# Designing a minibinder for a Streptomycetaceae anti-sigma factor antagonist

The target is an anti-sigma factor antagonist from Streptomycetaceae.

Target sequence: MTQISPSHIDPSSRATLTTARIGSVLVLRLAGELDLASGTILDEASATDASMIVFDLSRLDFCDSTGLNILLRLRLDAERRGIPVHVAAAPRQVARLLEITGAAQIFPMHDSVETAMSTLSGEQG

Starting binder sequence: MKAELEYEEDLNMYVLRIIKDGKIIFAFLIKKGELYGFDVFDGKLIPYSNDKEKAEKKFYKDLEKLAKRYNLTEEDKEEIKKLFKEMISQ

Modelled complex:
């Protein structure tokens, strides 16, 4: 069931975050322009416990070095807690950024959230 | 070891990738005069000073760390230095 968590979104931010839990998986959908540092987005990821976090980037219009930094910091925080982070549905420009920098080597990349979640089914042990 | 300097037009960004054994191990990024390093081993984006002298000093320090971690040769380091200087001269 999808949850909406608007309380941690800065009204002046050009990025928004929507959260949903699907079983033990936390899906963080980032929308808009991910070019601002946002403690709110970091707080959302830090406050939850999950078997996997999936960044759903399907609604992301823009991501540059600032946006890349946000994704990397969220990953580091989650990985410190033993929670793997995957990326799903990155638009072509965003996927290109992750690929040319090497970030795609540390974010498993998937065409969809469903595909990302399928990697967990055999490893729940 | 291979170093590749590329201007990515869609992103309006220069990227210097350092590749060993078919994997990117480090990347330098410049967009609108802001220089970052991405250390793939640490999974961290590293901001550099917009003061060129300070940025070059940090570059040499980070290059030595990289070379020690991945056993880069002096020839490897010279290749990276050459391309880094080309990149920041943009």
């Amino acid at each position: 069931m999808t949850q909406i968590s608007p309380s941690h979104i800065d009204p002046s931010s050009r990025a928004t975050l929507t959260t949903a839990r699907i079983g033990s998986v936390l899906v963080l959908r980032l929308a808009g322009e991910l070019d601002l540092a946002s403690g709110t987005i970091l707080d959302e990821a830090s406050a939850t416990d999950a078997s996997m976090i999936v960044f759903d980037l399907s609604r992301l219009d823009f991501c540059d070095s600032t946006g890349l930094n946000i994704l990397l910091r969220l990953r580091l925080d989650a990985e410190r807690r033993g929670i793997p982070v995957h990326v799903a549905a990155a638009p072509r420009q965003v996927a290109r950024l992750l690929e040319i920098t090497g970030a795609a080597q540390i974010f498993p990349m998937h065409d969809s959230v469903e595909t990302a979640m399928s990697t967990l089914s055999g490893e729940q042990g | 070891m291979k170093a590749e300097l590329e201007y990515e037009e869609d992103l309006n960004m220069y990227v210097l990738r350092i590749i060993k054994d078919g994997k990117i191990i480090f990347a330098f990024l410049i967009k609108k005069g802001e220089l970052y390093g991405f250390d793939v081993f640490d999974g961290k984006l590293i901001p550099y000073s917009n003061d060129k002298e300070k940025a070059e000093k940090k570059f040499y320090k980070d290059l030595e760390k990289l070379a020690k971690r991945y056993n880069l040769t002096e020839e490897d380091k010279e290749e990276i230095k050459k391309l880094f200087k080309e990149m920041i001269s943009q």

All structures and effects on binding described here are computational predictions, not measurements.

## Ala27Leu

Q: With the starting binder as the template, what does a leucine in strand 3 do?

A: It is predicted to be severely damaging. The binder's Ala27 rests against the target's Thr101, and the mutant cannot be placed reliably. Leucine may be too large for that space.

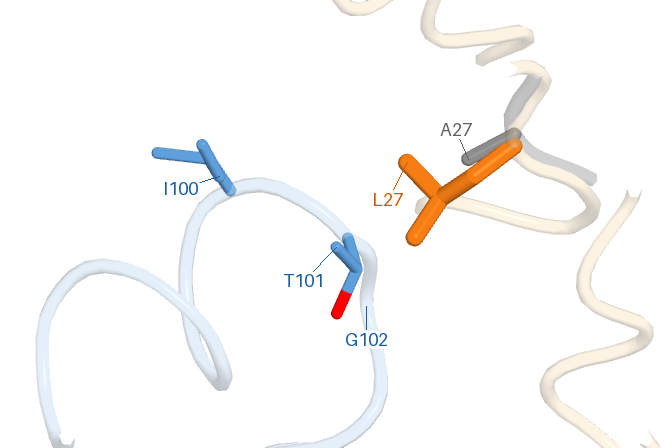
Ala27Leu, overlaid on the template's pose near Ile100, Thr101 and Gly102, with the old side chain gray, the new one orange and target residues blue. Throughout, dashed lines are the polar contacts of just the one model drawn; only those that persist from model to model count as bonds in the text.

## Val40Thr + Lys44Phe + Leu45Asn

Q: How do a loop swap and two strand 5 swaps fare?

A: The mutant ranks far worse. Thr40 moves onto the target's Gly102, Phe44 keeps lysine's contact with Leu76, and Asn45 adds Ser65 to leucine's Asn69 contact. However, the binder's Met13 loses the target's Leu97, and Phe38 loses Gly102. New contacts do not guarantee a better design.

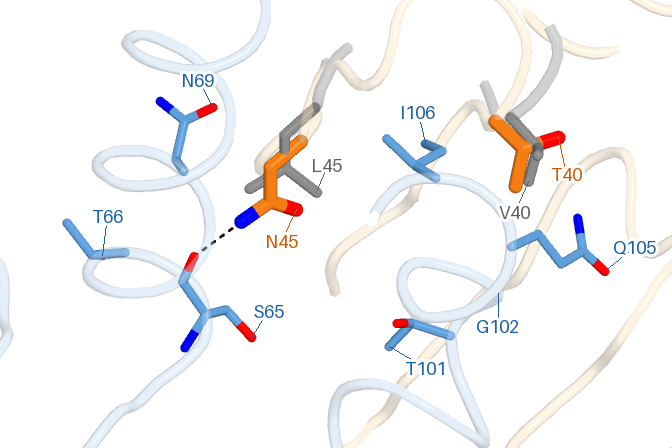
Leu45Asn and Val40Thr near the target's Ser65, Asn69, Thr101 and Gly102.

## Glu6Ile + Ile24Leu + Phe38Gln

Q: What follows from changing strands 1, 3 and 4 together?

A: Binding is predicted to be greatly impaired, with no dependable docked structure. In the template, Glu6 grazes the target's Arg96, Ile24 meets Thr101, Gly102 and Gln105, and Phe38 covers a largely nonpolar patch including Leu72 and Ile106. Polar glutamine plausibly suits that patch poorly, though it is not tested alone.

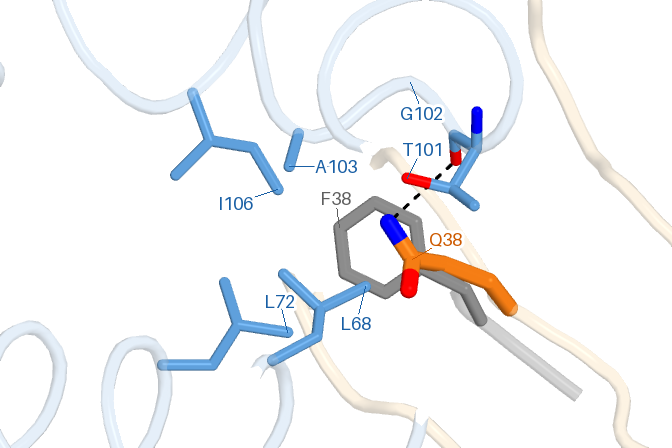
Phe38Gln beside the target's Leu72, Thr101, Ala103 and Ile106.

## Glu8Tyr + Arg17Met + Leu29Asn

Q: What if two charged strand residues become neutral and a leucine turns polar?

A: This is expected to reduce affinity sharply. Originally, Glu8 forms a salt bridge with the target's Arg96, Arg17 leans on Ile100, and Leu29 on Thr101. The mutant's placement is too uncertain to show which change matters.

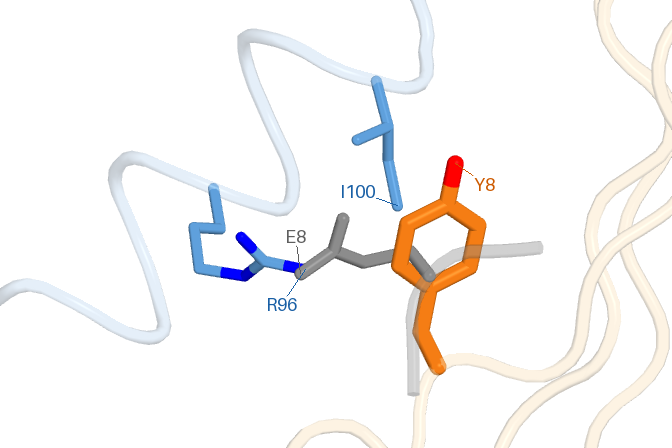
Glu8Tyr with the target's Arg96 and Ile100.

## Glu8Asp + Gly43Tyr + Lys44Phe

Q: How does a shorter acid in strand 1 combine with two rings in strand 5?

A: The mutant ranks much worse. Asp8 keeps the bridge to the target's Arg96 but loses Ile100. Tyr43, unlike glycine, presses against the target's Leu72, Leu76 and Ile106 and hydrogen-bonds to Arg75. Meanwhile Phe44 leaves Leu76 and the binder's Phe38 loses Ile106, so the new ring may displace useful packing.

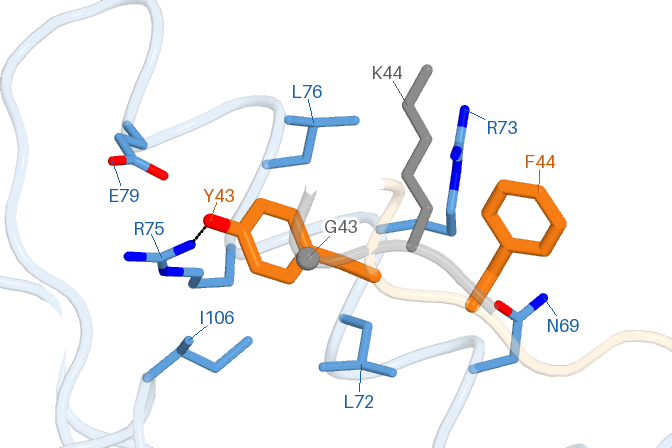
Gly43Tyr and Lys44Phe near the target's Leu72, Arg75, Leu76 and Ile106.

## Glu8Pro + Asp42Glu

Q: What about proline in strand 1 and a longer acid in a loop?

A: The pair is predicted to be tolerated, without gain, so the template stays. Pro8 gives up the salt bridge to the target's Arg96, but the binder's Asp10 forms one instead, perhaps compensating. Glu42, like aspartate, only skims the target's Leu76.

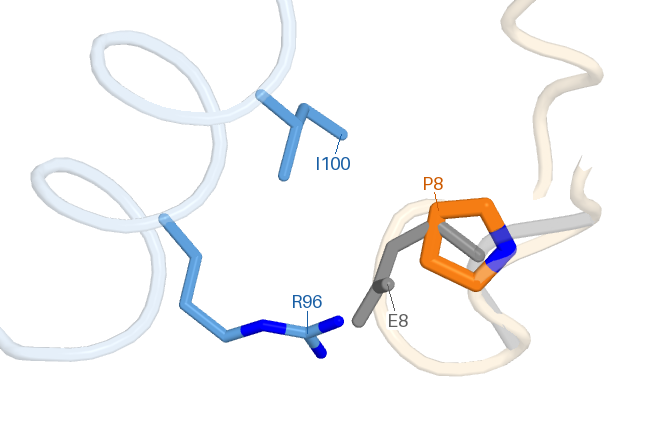
Glu8Pro beside the target's Arg96 and Ile100.

## Val15Ala + Phe38Met + Leu45Tyr

Q: What comes of redistributing bulk among strands 2, 4 and 5?

A: The mutant ranks about level and is not kept. Ala15 still touches the target's Ile100. Met38 holds Leu72 and Thr101 and gains Leu68 but loses Gly102, Ala103 and Ile106, while Tyr45 extends from Asn69 to Ser65 and Leu68. The binder's Val40 picks up Ile106, suggesting that nonpolar neighbors can share this surface.

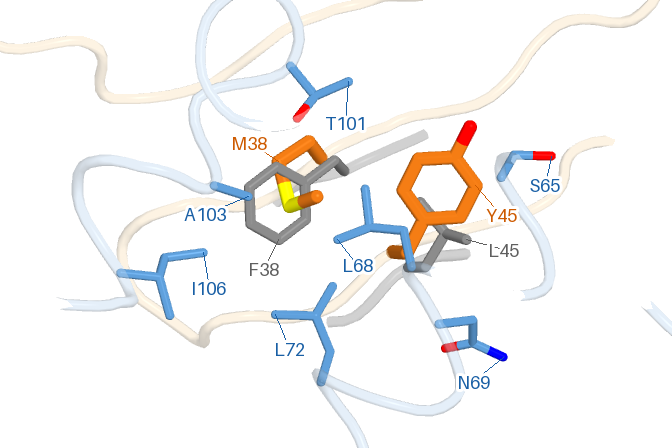
Phe38Met and Leu45Tyr near the target's Ser65, Leu68, Asn69 and Leu72.

## Ala27Val

Q: How does valine fare at this strand 3 position?

A: It is predicted to be highly damaging. Val27 still meets the target's Thr101, but the binder's Val15, Leu29 and Phe38 lose Ile100, Thr101 and Gly102, respectively. Taken with the leucine result, this suggests that extra bulk here pushes the sheet off the target.

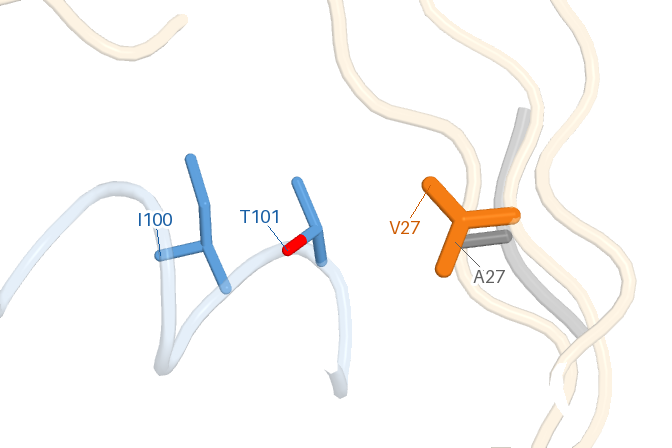
Ala27Val with the target's Ile100 and Thr101.

## Asp10Glu

Q: What does lengthening this loop acid do?

A: Predicted affinity is essentially unchanged, and the template stays. The binder trades a backbone hydrogen bond with the target's Gln93 for a salt bridge with Arg92, apparently an even exchange.

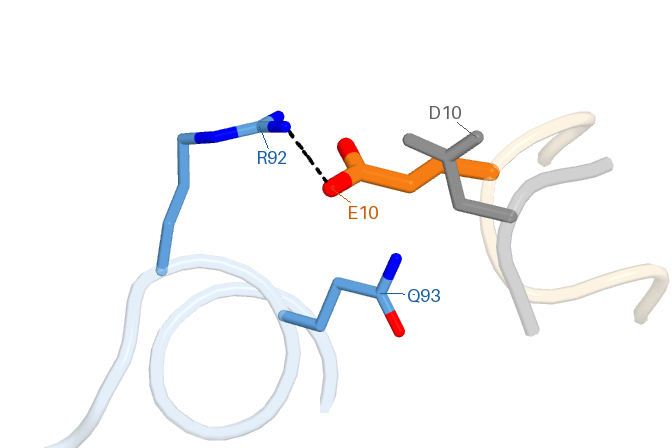
Asp10Glu near the target's Arg92 and Gln93.

## Lys23Arg + Val40Ala + Gly43Ala

Q: How do three modest swaps in strand 3, a loop and strand 5 add up?

A: They are expected to reduce affinity greatly. Positions 23 and 40 remain marginal to the interface. Ala43 settles against the target's Ile106, while the binder's Lys44 loses Leu76. As with Tyr43, a side chain replacing glycine may disturb strand 5, but neither swap is isolated.

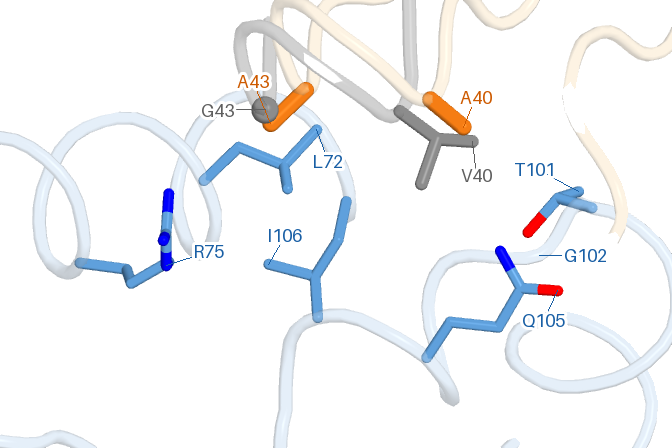
Gly43Ala and Val40Ala near the target's Leu72, Gln105 and Ile106.

## Asp10Glu + Tyr36Trp + Ile46His

Q: What happens when the longer loop acid joins swaps in strands 4 and 5?

A: The combination is predicted to be advantageous and becomes the template. Trp36 lies against the target's Ser65 as tyrosine did, Glu10 only brushes Gln93, and position 46 still has no lasting target contact. The binder's Phe38 loses Thr101. Asp10Glu was neutral alone, hinting at a role for the other swaps, but the contacts do not explain the gain.

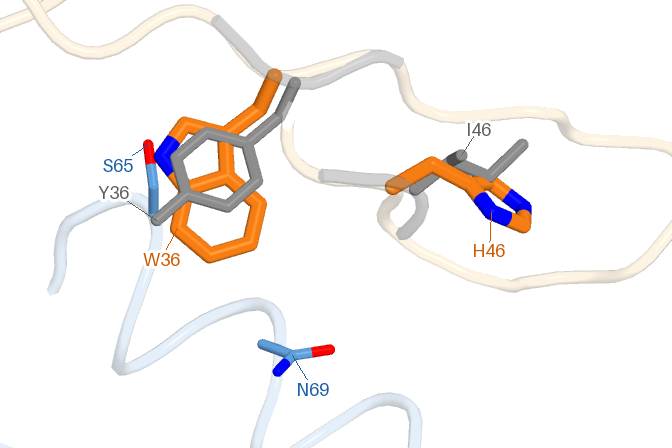
Tyr36Trp and Ile46His with the target's Ser65 and Asn69.

## Glu6Asp

Q: What does shortening this strand 1 acid do?

A: It is predicted to be tolerated but is not adopted. In the current template, Glu6 forms a salt bridge with the target's Arg96, which Asp6 fails to keep. The binder's Arg17 also loses its hydrogen bond to the target's Ile100 backbone, while Phe38 regains Thr101. That bridge seems dispensable.

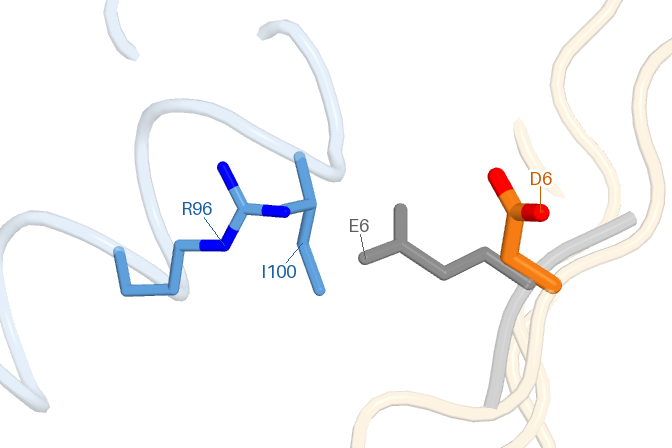
Glu6Asp near the target's Arg96 and Ile100.

## Lys23His + Phe38Trp

Q: How do histidine in strand 3 and a larger ring in strand 4 fare?

A: The mutant ranks far worse. His23, like lysine, hardly reaches the target's Gln105. Trp38 keeps phenylalanine's partners and adds the target's Thr101, but the binder's Ala27 loses that residue. Crowding by the larger ring is a plausible, unproven cause.

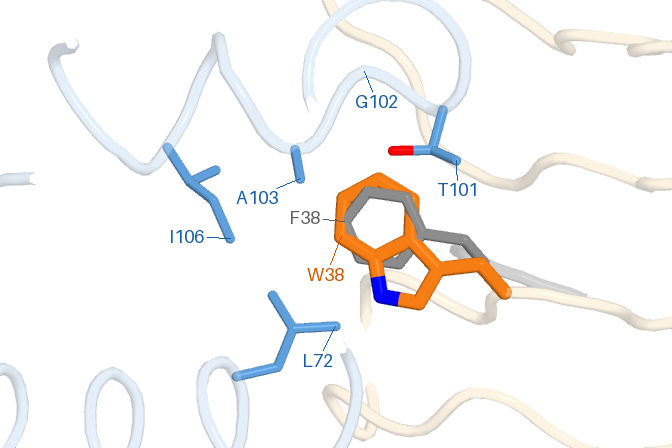
Phe38Trp among the target's Leu72, Thr101, Ala103 and Ile106.

## Leu11Phe + Arg17Met + Lys44Tyr

Q: What if a loop and strand 5 gain rings while strand 2 loses a charge?

A: Binding is predicted to be strongly impaired. Phe11 keeps the target's Arg96, Leu97 and Ile100 but loses Gln93, and Met17 cannot supply arginine's hydrogen bond to Ile100. Tyr44 adds Asn69 to its Leu76 contact. The binder's Glu6, Glu8 and Met13 also lose contacts, suggesting a looser fit along the target's Arg96 helix.

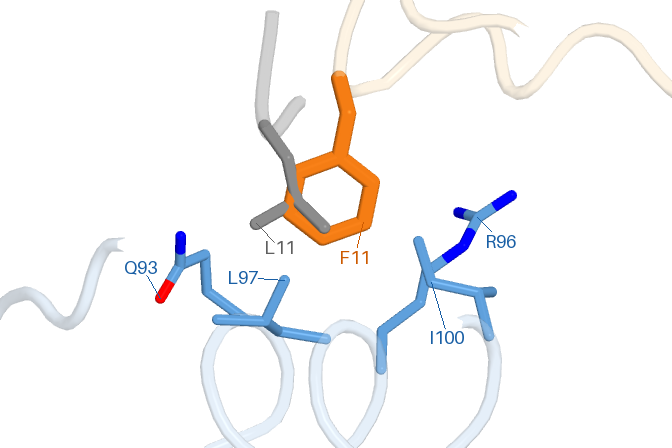
Leu11Phe beside the target's Gln93, Arg96, Leu97 and Ile100.

## Leu45Met

Q: What does an unbranched side chain do at this strand 5 position?

A: It is expected to enhance affinity, and the mutant becomes the template. Met45 retains leucine's contacts with the target's Ser65, Leu68 and Asn69 and also reaches Leu72. The binder's Phe38 regains Thr101, although Arg17 loses its hydrogen bond. Methionine's length and flexibility probably help it follow this helix face.

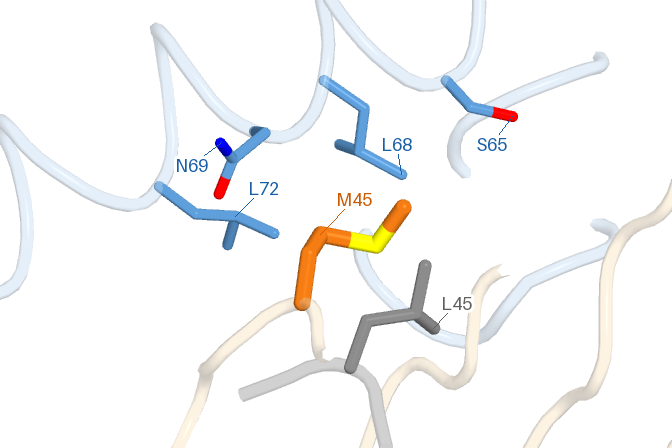
Leu45Met with the target's Ser65, Leu68, Asn69 and Leu72.

## Met13Tyr + Phe38Tyr + Met45Tyr

Q: What do tyrosines in strands 2, 4 and 5 bring?

A: Together they are predicted to be very damaging. Tyr13 leaves the target's Leu97 to hydrogen-bond with Ser65. Tyr38 gains Leu68 but loses Ala103 and Ile106, and Tyr45 keeps only Asn69, which the binder's Trp36 loses. Hydrogen bonds seem poor compensation for nonpolar packing here. Tyr45 appeared in a tolerated mutant earlier, so its setting may matter.

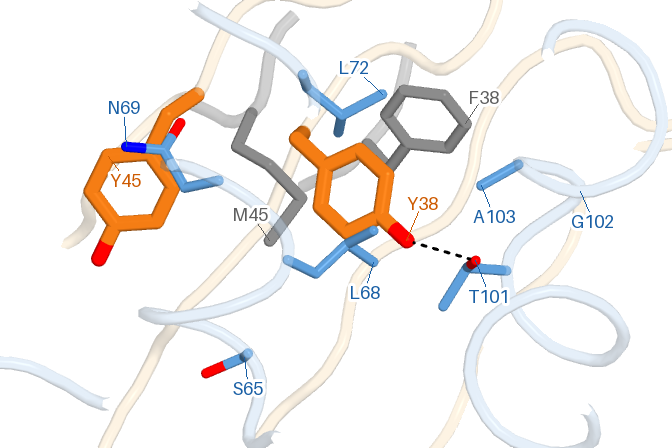
Phe38Tyr and Met45Tyr near the target's Leu68, Asn69, Leu72 and Thr101.

## Asp42Leu + Tyr70Glu

Q: What if a loop loses an acid and helix 1 gains one?

A: The pair is predicted to improve binding and is carried into the template. Leu42 stays at the fringe of the target's Leu76, and position 70 has no stable target contact before or after. Elsewhere, the binder's Arg17 recovers its hydrogen bond, Ile24 gains packing with Gln105 and Val40 with Gly102, while Ile24 and Ala27 lose Thr101. The benefit may be indirect and cannot be assigned to either swap.

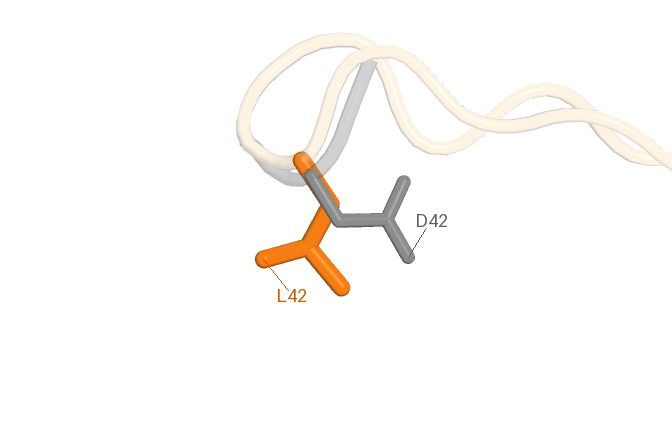
Asp42Leu, with no target residue near enough to be drawn.

## Glu6Phe + Tyr14Phe

Q: How do phenylalanines in strands 1 and 2 fare?

A: The mutant ranks about the same and is set aside. Phe6 replaces the salt bridge to the target's Arg96 with a glancing touch on Ile100, and position 14 stays out of the interface. Again, the acid at position 6 appears optional.

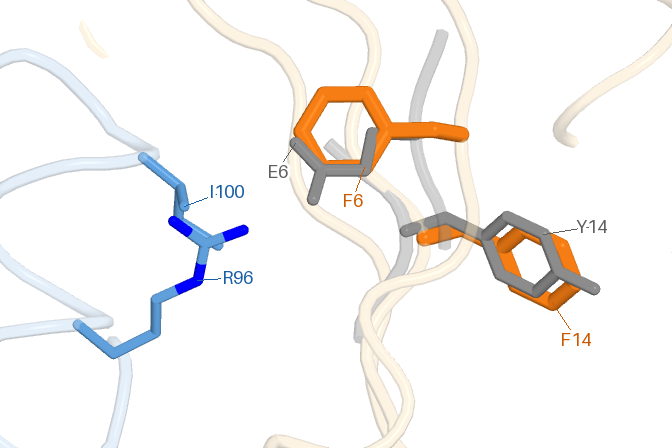
Glu6Phe and Tyr14Phe with the target's Arg96 and Ile100.

## Val15Leu + Arg17Glu

Q: What do added bulk and a reversed charge do in strand 2?

A: The mutant ranks worse, so the template stands. Leu15 adds the target's Thr101 to valine's Ile100 contact, but Glu17 cannot donate arginine's hydrogen bond to the Ile100 backbone. The binder's Glu6 and Glu8 lose contacts with Arg96, and Leu11 with Gln93. Either crowding or the charge reversal could be responsible.

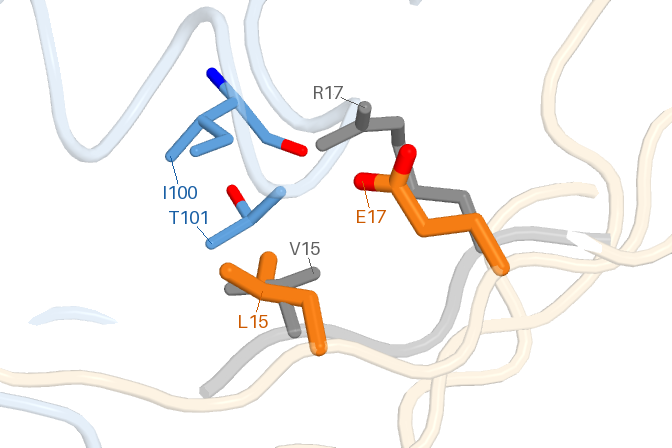
Val15Leu and Arg17Glu beside the target's Ile100 and Thr101.

## The resulting design

The best design carries Asp10Glu + Tyr36Trp + Asp42Leu + Leu45Met + Ile46His + Tyr70Glu. It ranks far better than the starting binder, and its interface is confidently predicted.

Final binder sequence: MKAELEYEEELNMYVLRIIKDGKIIFAFLIKKGELWGFDVFLGKMHPYSNDKEKAEKKFYKDLEKLAKRENLTEEDKEEIKKLFKEMISQ

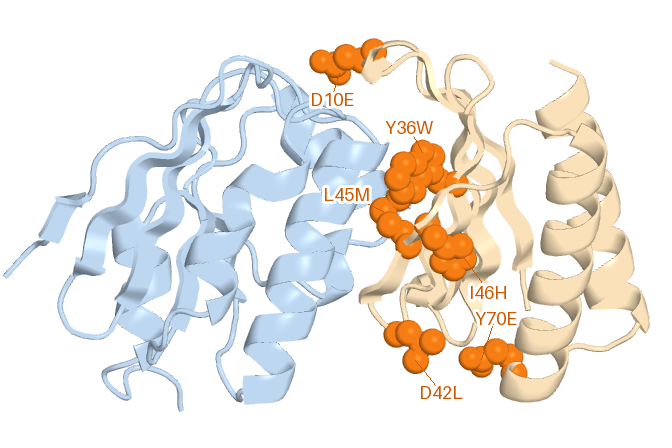
The final complex, with the target pale blue, the binder pale orange and side chains that differ from the start as orange spheres.

## What this target wants

The predictions favor a sheet that lays closely fitted nonpolar side chains across the target's helices. Binder position 38 suits phenylalanine against the target's Leu72, Thr101, Ala103 and Ile106, with methionine tolerated in one combination. Position 45 favors methionine along the target's Ser65, Leu68, Asn69 and Leu72, with Trp36 alongside at Ser65, Thr66 and Asn69.

The binder's Leu11, Met13, Val15 and Leu29 cover the target's Leu97, Ile100 and Thr101, while Ile24 meets Gly102 and Gln105. Arg17 offers a hydrogen bond to the target's Ile100 backbone. An acid near the target's Arg96 seems suitable, though Glu6 and Glu8 can each be replaced.

The clearest thing to avoid is enlarging the binder's Ala27. The predictions also lean against glutamine, tyrosine or tryptophan at 38, rings at 44, and replacing Gly43 or Arg17, although these appear only alongside other swaps. Preserving the existing fit seems to matter more than adding a new contact.